Q: What surface does this minibinder cover on its target, a sucrose-phosphatase C-terminal domain-containing protein from Chloroflexota?

A: It lies across a helix and the neighbouring strands and loops, where hydrophobic patches sit among charged side chains. All structures and outcomes here are computed predictions, untested by experiment.

Q: The target sequence is: MSERETDYGREIIELHEFFGRWFRGELENTDAVFARFADVIGDDFHIIAPDGTITRRADLMTGLRAGYQRQHDAKVWIENIHLRQRVGTIRIVTYEEWIERDGQPKGRVSTVVFQENNAMPNGLQWLHVHETWLPEA

The 63-residue starting binder is: METPRERFARLAEEIYERVMERAGSDDRDELIDIAFEIAREYFDDFGYEPWRIAYLVILLLDR

How do they meet?

A: The binder's first helix touches target Thr53, and its second runs past target Ala66, Arg70 and Arg101. A loop reaches target Arg108, and the third helix sets Trp51 against target Phe23, Leu60 and Gly63. Each design mutates the best binder so far, called the reference, and is compared with it.

Q: What does Asp29Asn do in the binder's second helix?

A: Predicted binding stays about the same, so the reference stands. A salt bridge to target Arg70 becomes a hydrogen bond, suggesting that a neutral amide serves here about as well as a charge.

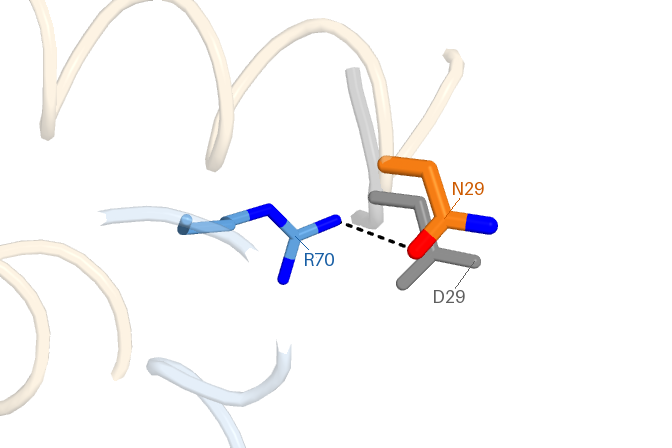
Asp29Asn is shown by target Arg70, with the old side chain gray, the new one orange and the target blue. Dashes in these pictures mark polar contacts in a single prediction; the discussion ignores those that don't recur across predictions.

Q: And Phe8Val/Asp33Trp/Glu49Gln, spread over the first two helices and the loop?

A: Together they leave predicted binding essentially unchanged and are not kept. Binder Val8 loses the phenylalanine's contact with target Thr53, and Trp33 rests against target Arg70 in place of a salt bridge. Binder Gln49 gives up the salt bridge to target Arg108 but hydrogen-bonds to target Glu131, formerly a like-charged neighbour. Gains and losses may cancel.

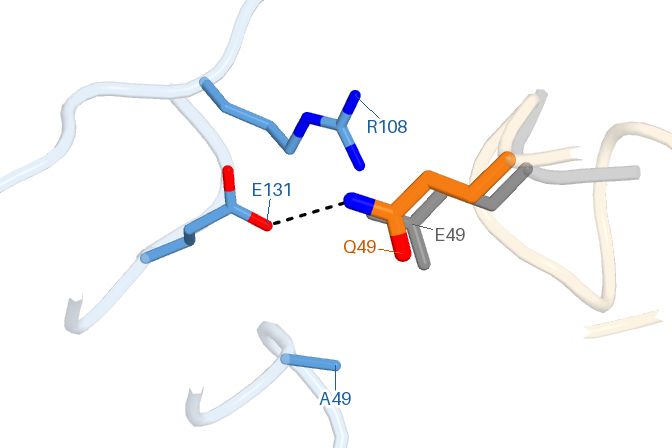
Glu49Gln is shown with target Ala49, Arg108 and Glu131.

Q: How about Phe43Met/Glu49Asn, in the second helix and loop?

A: Little change in binding is predicted, and the reference stays. Binder residue 43 moves from target Arg101 to Gln71. Binder Asn49 still touches target Arg108, and losing that salt bridge may be offset by removing a negative charge near target Glu131.

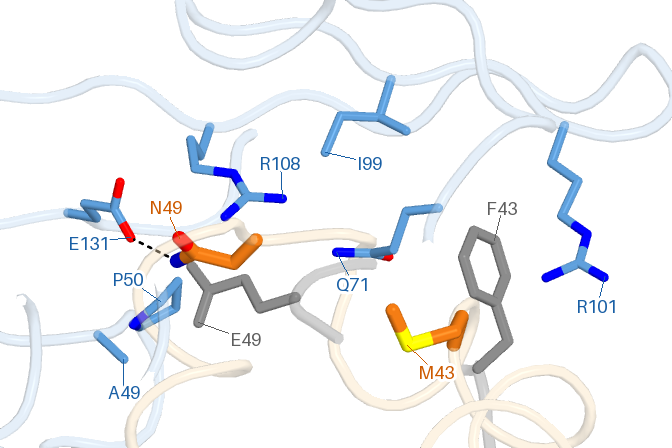
Phe43Met/Glu49Asn appears among target residues including Gln71, Arg101, Arg108 and Glu131.

Q: What comes of Phe43His/Tyr48Val/Ala54Lys, which extends into the third helix?

A: This design is predicted to diminish binding. In the reference, binder Phe43 meets target Arg101, Tyr48 lies against target Ile99 and Lys106, and Ala54 grazes target Gly63. The variant cannot be placed reliably, so its contacts offer no way to divide the blame.

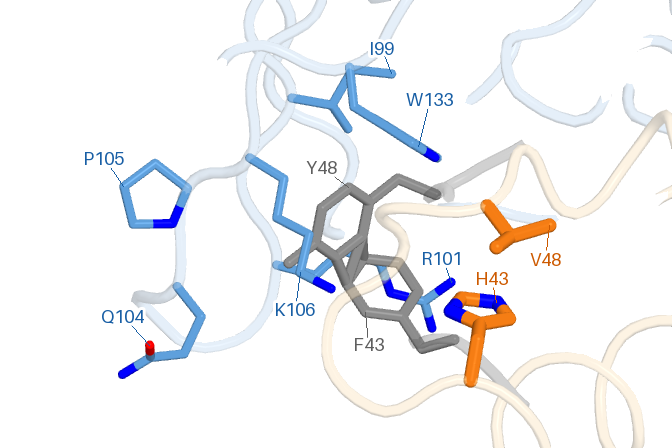
Phe43His and Tyr48Val are laid onto the reference's pose, near target Ile99, Arg101, Lys106 and Trp133.

Q: What about Asp33Asn, in the second helix?

A: Predicted binding holds level, and the mutation is not carried forward. As at binder position 29, a hydrogen bond replaces the salt bridge to target Arg70. Either charge, taken singly, seems dispensable.

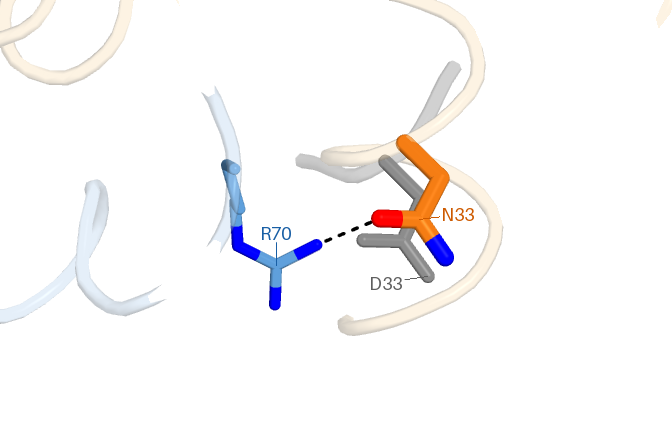
Asp33Asn is drawn beside target Arg70.

Q: And Ala54Lys alone?

A: It is predicted to diminish binding, with no dependable placement on the target. The binder's alanine sits by target Gly63, where a long, charged lysine probably lacks room. That may also help explain the triple mutant that included it.

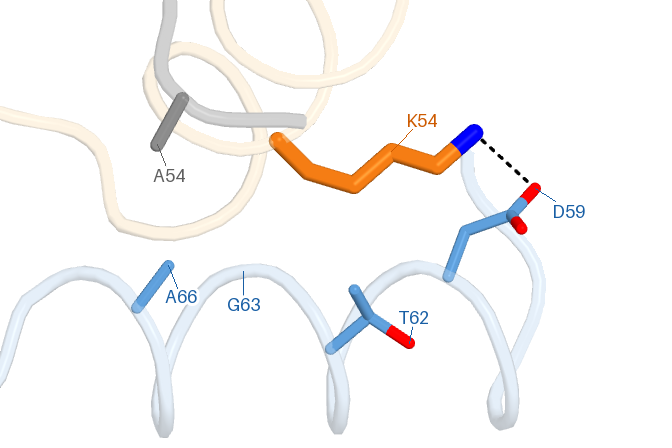
Ala54Lys is shown with target Asp59, Thr62, Gly63 and Ala66.

Q: How does Ile58Val fare, one turn further along the third helix?

A: It is predicted to boost binding, and this design becomes the reference. Valine keeps the contact with target Thr62 using one carbon fewer. Binder Trp51 trades target Phe23 for Ile47, and binder Arg52 reaches target Ala49, so the smaller side chain may let the helix settle more comfortably.

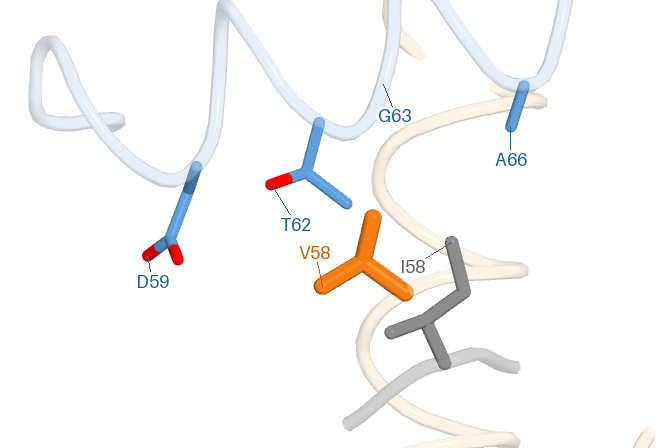
Ile58Val appears near target Asp59, Thr62, Gly63 and Ala66.

Q: What happens with Phe36Tyr, in the second helix?

A: The added hydroxyl is predicted to diminish binding, so Phe36 stays. The ring still lies against target Gly67, Arg70 and Gln71, and even gains a hydrogen bond to Gln71. The contacts do not explain the loss, though partly burying a polar group may cost more than that bond returns.

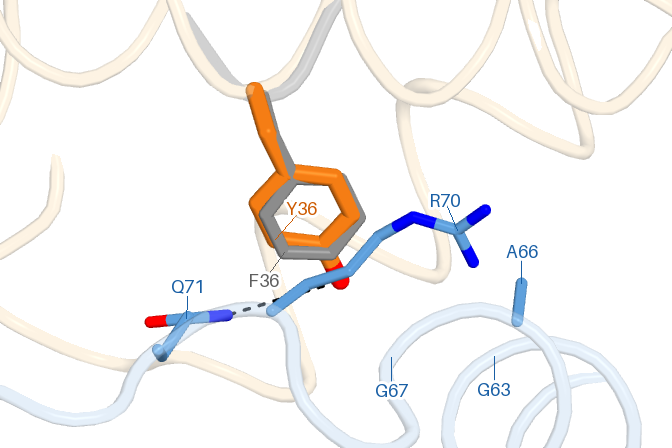
Phe36Tyr is shown among target Gly63, Ala66, Gly67, Arg70 and Gln71.

Q: And Arg5Gln/Phe8Tyr/Phe43Tyr, across the first two helices?

A: The combination is predicted to boost binding, and all three mutations join Val58 in the reference. Binder Arg5 has no lasting contact, whereas Gln5 hydrogen-bonds to the backbone of target Ile54. Binder Tyr8 sits against target Thr53, which Phe8 only brushes in the previous reference, and binder Tyr43 stays on target Arg101. A better anchored first helix is plausible, but no single mutation can be credited.

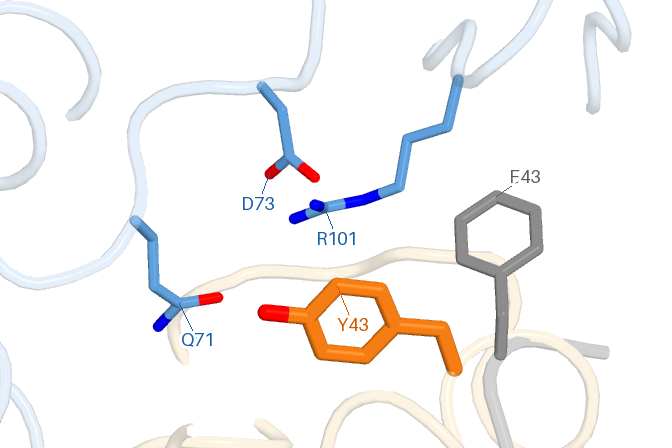
Phe43Tyr is drawn with target Gln71, Asp73 and Arg101.

Q: What does Asp33Ser/Tyr55Ala do, in the second and third helices?

A: It is predicted to boost binding greatly, and becomes the reference. Binder Ser33 hydrogen-bonds to target Arg70 instead of forming a salt bridge. Binder Ala55 loses the tyrosine's hydrogen bond to target Asp59 but nestles against both Asp59 and Thr62. Elsewhere, binder Tyr48 gains a hydrogen bond to target Asp51. Removing a bulky ring may let the helices fit more closely, although neither mutation is examined alone.

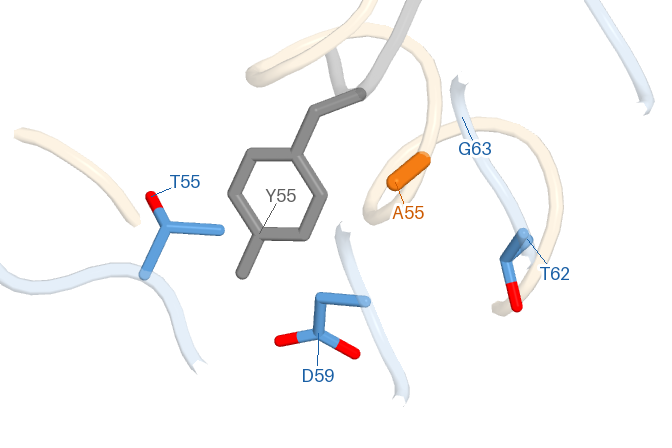
Tyr55Ala is shown with target Thr55, Asp59, Thr62 and Gly63.

Q: How about Tyr8Phe/Glu49Ala, in the first helix and loop?

A: This pair is predicted to diminish binding sharply and is dropped. Binder Phe8 still meets target Thr53. Binder Ala49, however, has no stable partner, losing the glutamate's packing and salt bridge with target Arg108. That looks the likelier cause, though the missing hydroxyl at position 8 could contribute.

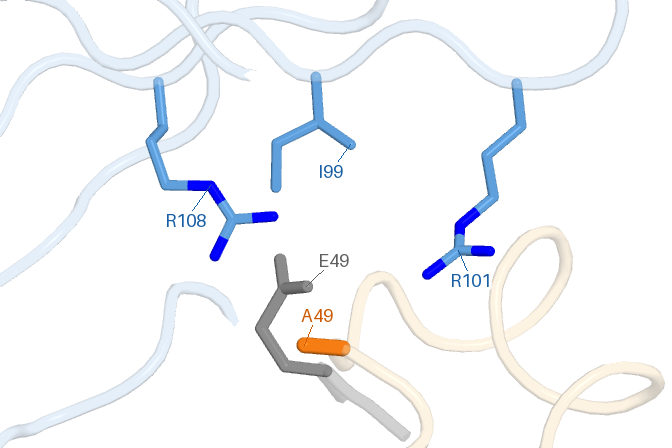
Glu49Ala appears near target Ile99, Arg101 and Arg108.

Q: And Tyr8Ser by itself?

A: A large drop in binding is predicted. Serine scarcely reaches target Thr53, and binder Gln5 loses its hydrogen bond to target Ile54. A hydroxyl alone apparently cannot replace the ring, which may steady this end of the first helix.

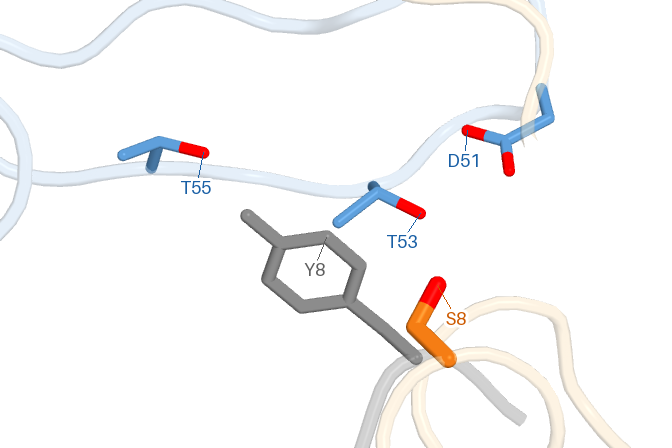
Tyr8Ser is shown beside target Asp51, Thr53 and Thr55.

Q: What does Phe36Tyr do in the present reference?

A: Here it is predicted to diminish binding severely. The ring loses target Ala66 and the whole binder shifts, breaking the hydrogen bonds from binder Asp29 to target Arg70 and from binder Tyr48 to target Asp51. Losses in two backgrounds suggest that this site suits a plain nonpolar ring.

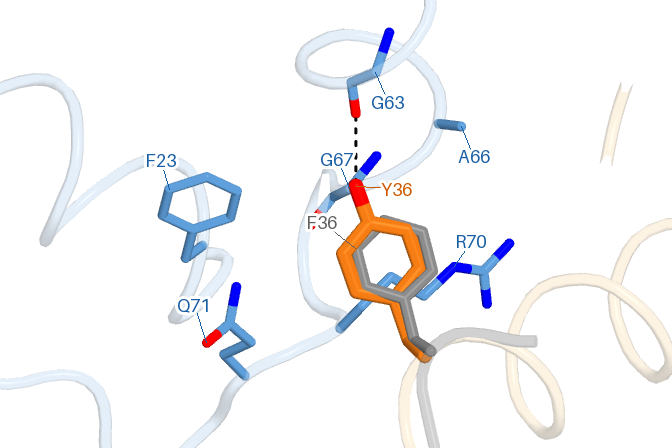
Phe36Tyr is drawn with target Phe23, Gly63, Ala66, Gly67, Arg70 and Gln71.

Q: What comes of Val58Thr, in the third helix?

A: Predicted binding falls steeply, so valine stays. Both side chains touch target Thr62, and the contacts alone do not account for the difference. Threonine is shaped like valine but has a hydroxyl in place of a methyl. Together with the isoleucine comparison, this suggests a preference for something both compact and hydrophobic.

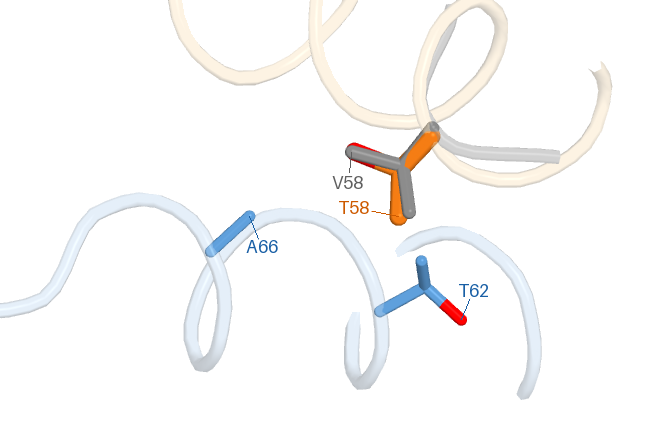
Val58Thr is shown next to target Thr62 and Ala66.

Q: And Pro50Leu, at the start of that helix?

A: It is predicted to diminish binding greatly. Proline sits against target Gln71, while leucine only skims target Gln71 and Arg101. Binder Tyr48 also leaves target Asp51 for Ile99 and Arg101. The rigid proline probably helps hold the preceding loop in position.

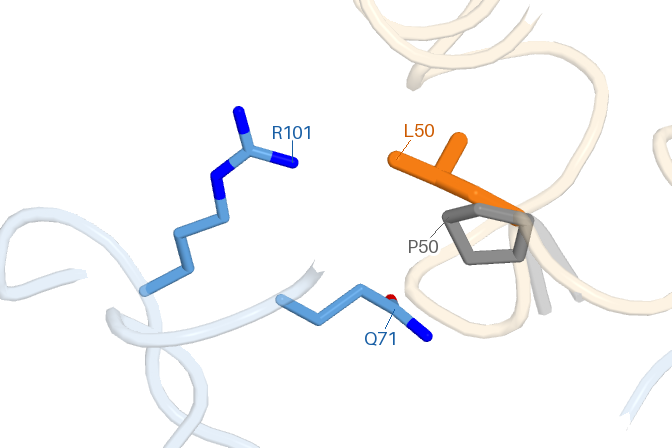
Pro50Leu appears with target Gln71 and Arg101.

Q: How does Glu49Gln fare on its own?

A: Binding is predicted to diminish substantially. The glutamine hydrogen-bonds to target Glu97 and touches target Ile99, but loses both the packing and the salt bridge with target Arg108. The earlier designs with an amide here, which hold level, keep that packing. Staying in touch with Arg108 may be what matters, and in this reference that seems to take the negative charge.

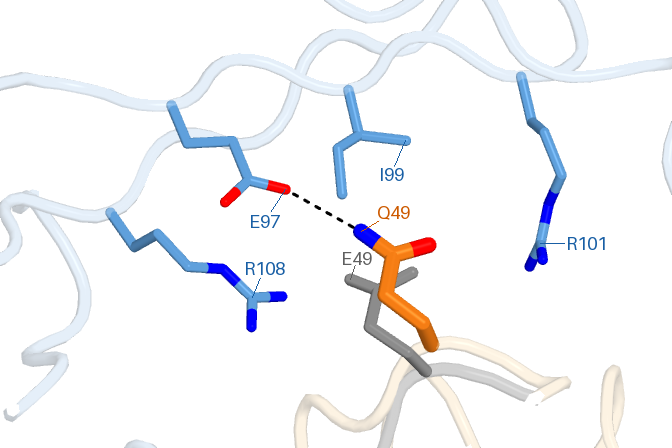
Glu49Gln is shown among target Glu97, Ile99, Arg101 and Arg108.

Q: What about Tyr8Asn, back in the first helix?

A: Much weaker binding is predicted, and the reference stands. Asparagine hydrogen-bonds to target Thr53 in place of the ring's packing, but binder Pro4 loses target Gly52 and binder Gln5 loses target Ile54. As with serine, a small polar side chain seems unable to support its neighbours' contacts.

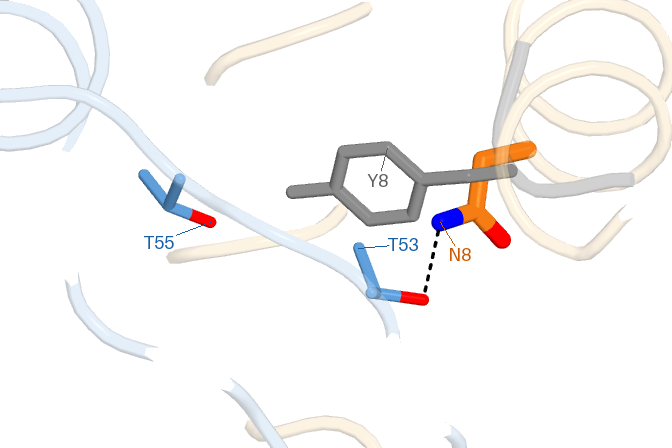
Tyr8Asn is drawn by target Thr53 and Thr55.

Q: And Leu59Lys, late in the third helix?

A: This mutation is predicted to boost binding and enters the reference. Leucine makes only a glancing contact with target Asp59, whereas lysine forms a salt bridge with it. Unlike position 54, this site apparently offers a lysine both room and an opposite charge.

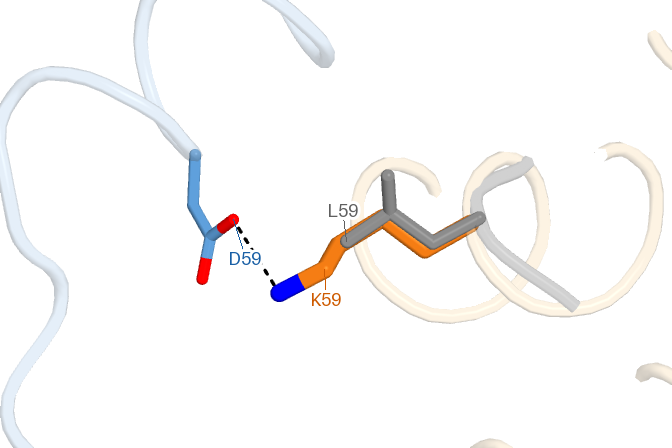
Leu59Lys is shown with target Asp59.

Q: What does Gln5Thr/Ile32Ala do, in the first and second helices?

A: The pair is predicted to diminish binding heavily and is not kept. The shorter Thr5 loses the hydrogen bond to the backbone of target Ile54. Binder Ala32 hardly reaches target Ala66, where isoleucine covers both Ala66 and Arg70. Either loss could matter, and their shares cannot be separated.

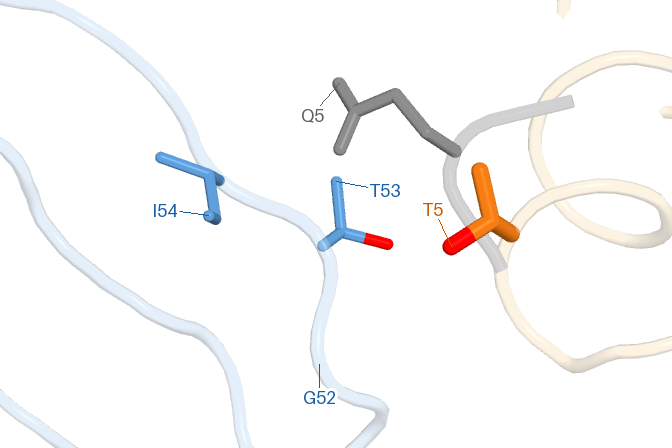
Gln5Thr appears beside target Gly52, Thr53 and Ile54.

Q: Which design comes out best overall?

A: It is Arg5Gln/Phe8Tyr/Asp33Ser/Phe43Tyr/Tyr55Ala/Ile58Val/Leu59Lys, predicted to bind far better than the starting binder. Its sequence is: METPQERYARLAEEIYERVMERAGSDDRDELISIAFEIAREYYDDFGYEPWRIAALVVKLLDR

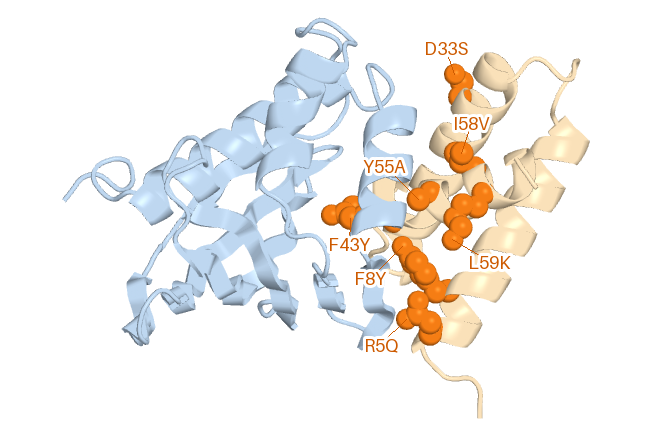
The whole final complex is shown with the target pale blue, the binder pale orange and the side chains that differ from the start as orange spheres.

Q: So what does this target want from a binder?

A: Against the target's helix, the predictions favor compact nonpolar side chains at binder positions 54 and 58, and probably 55, with Lys59 pairing with target Asp59. Binder Trp51 covers target Phe23, Leu60, Gly63 and Leu64, though it is never varied. Binder Phe36 and Ile32 lie over target Ala66 and Arg70, while positions 29 and 33 seem to accept neutral hydrogen-bonding partners for that arginine.

Along the strands, the predictions favor an aromatic ring at binder position 8 on target Thr53, Gln5 reaching the backbone of target Ile54, and Glu49 holding target Arg108, with the binder's Pro50 retained. They disfavor lysine at 54, leucine at 50, a hydroxyl at 36 or 58, small polar residues at 8, and changes at 49 that let go of target Arg108. A new hydrogen bond is no guarantee of better predicted binding, particularly when it displaces existing packing.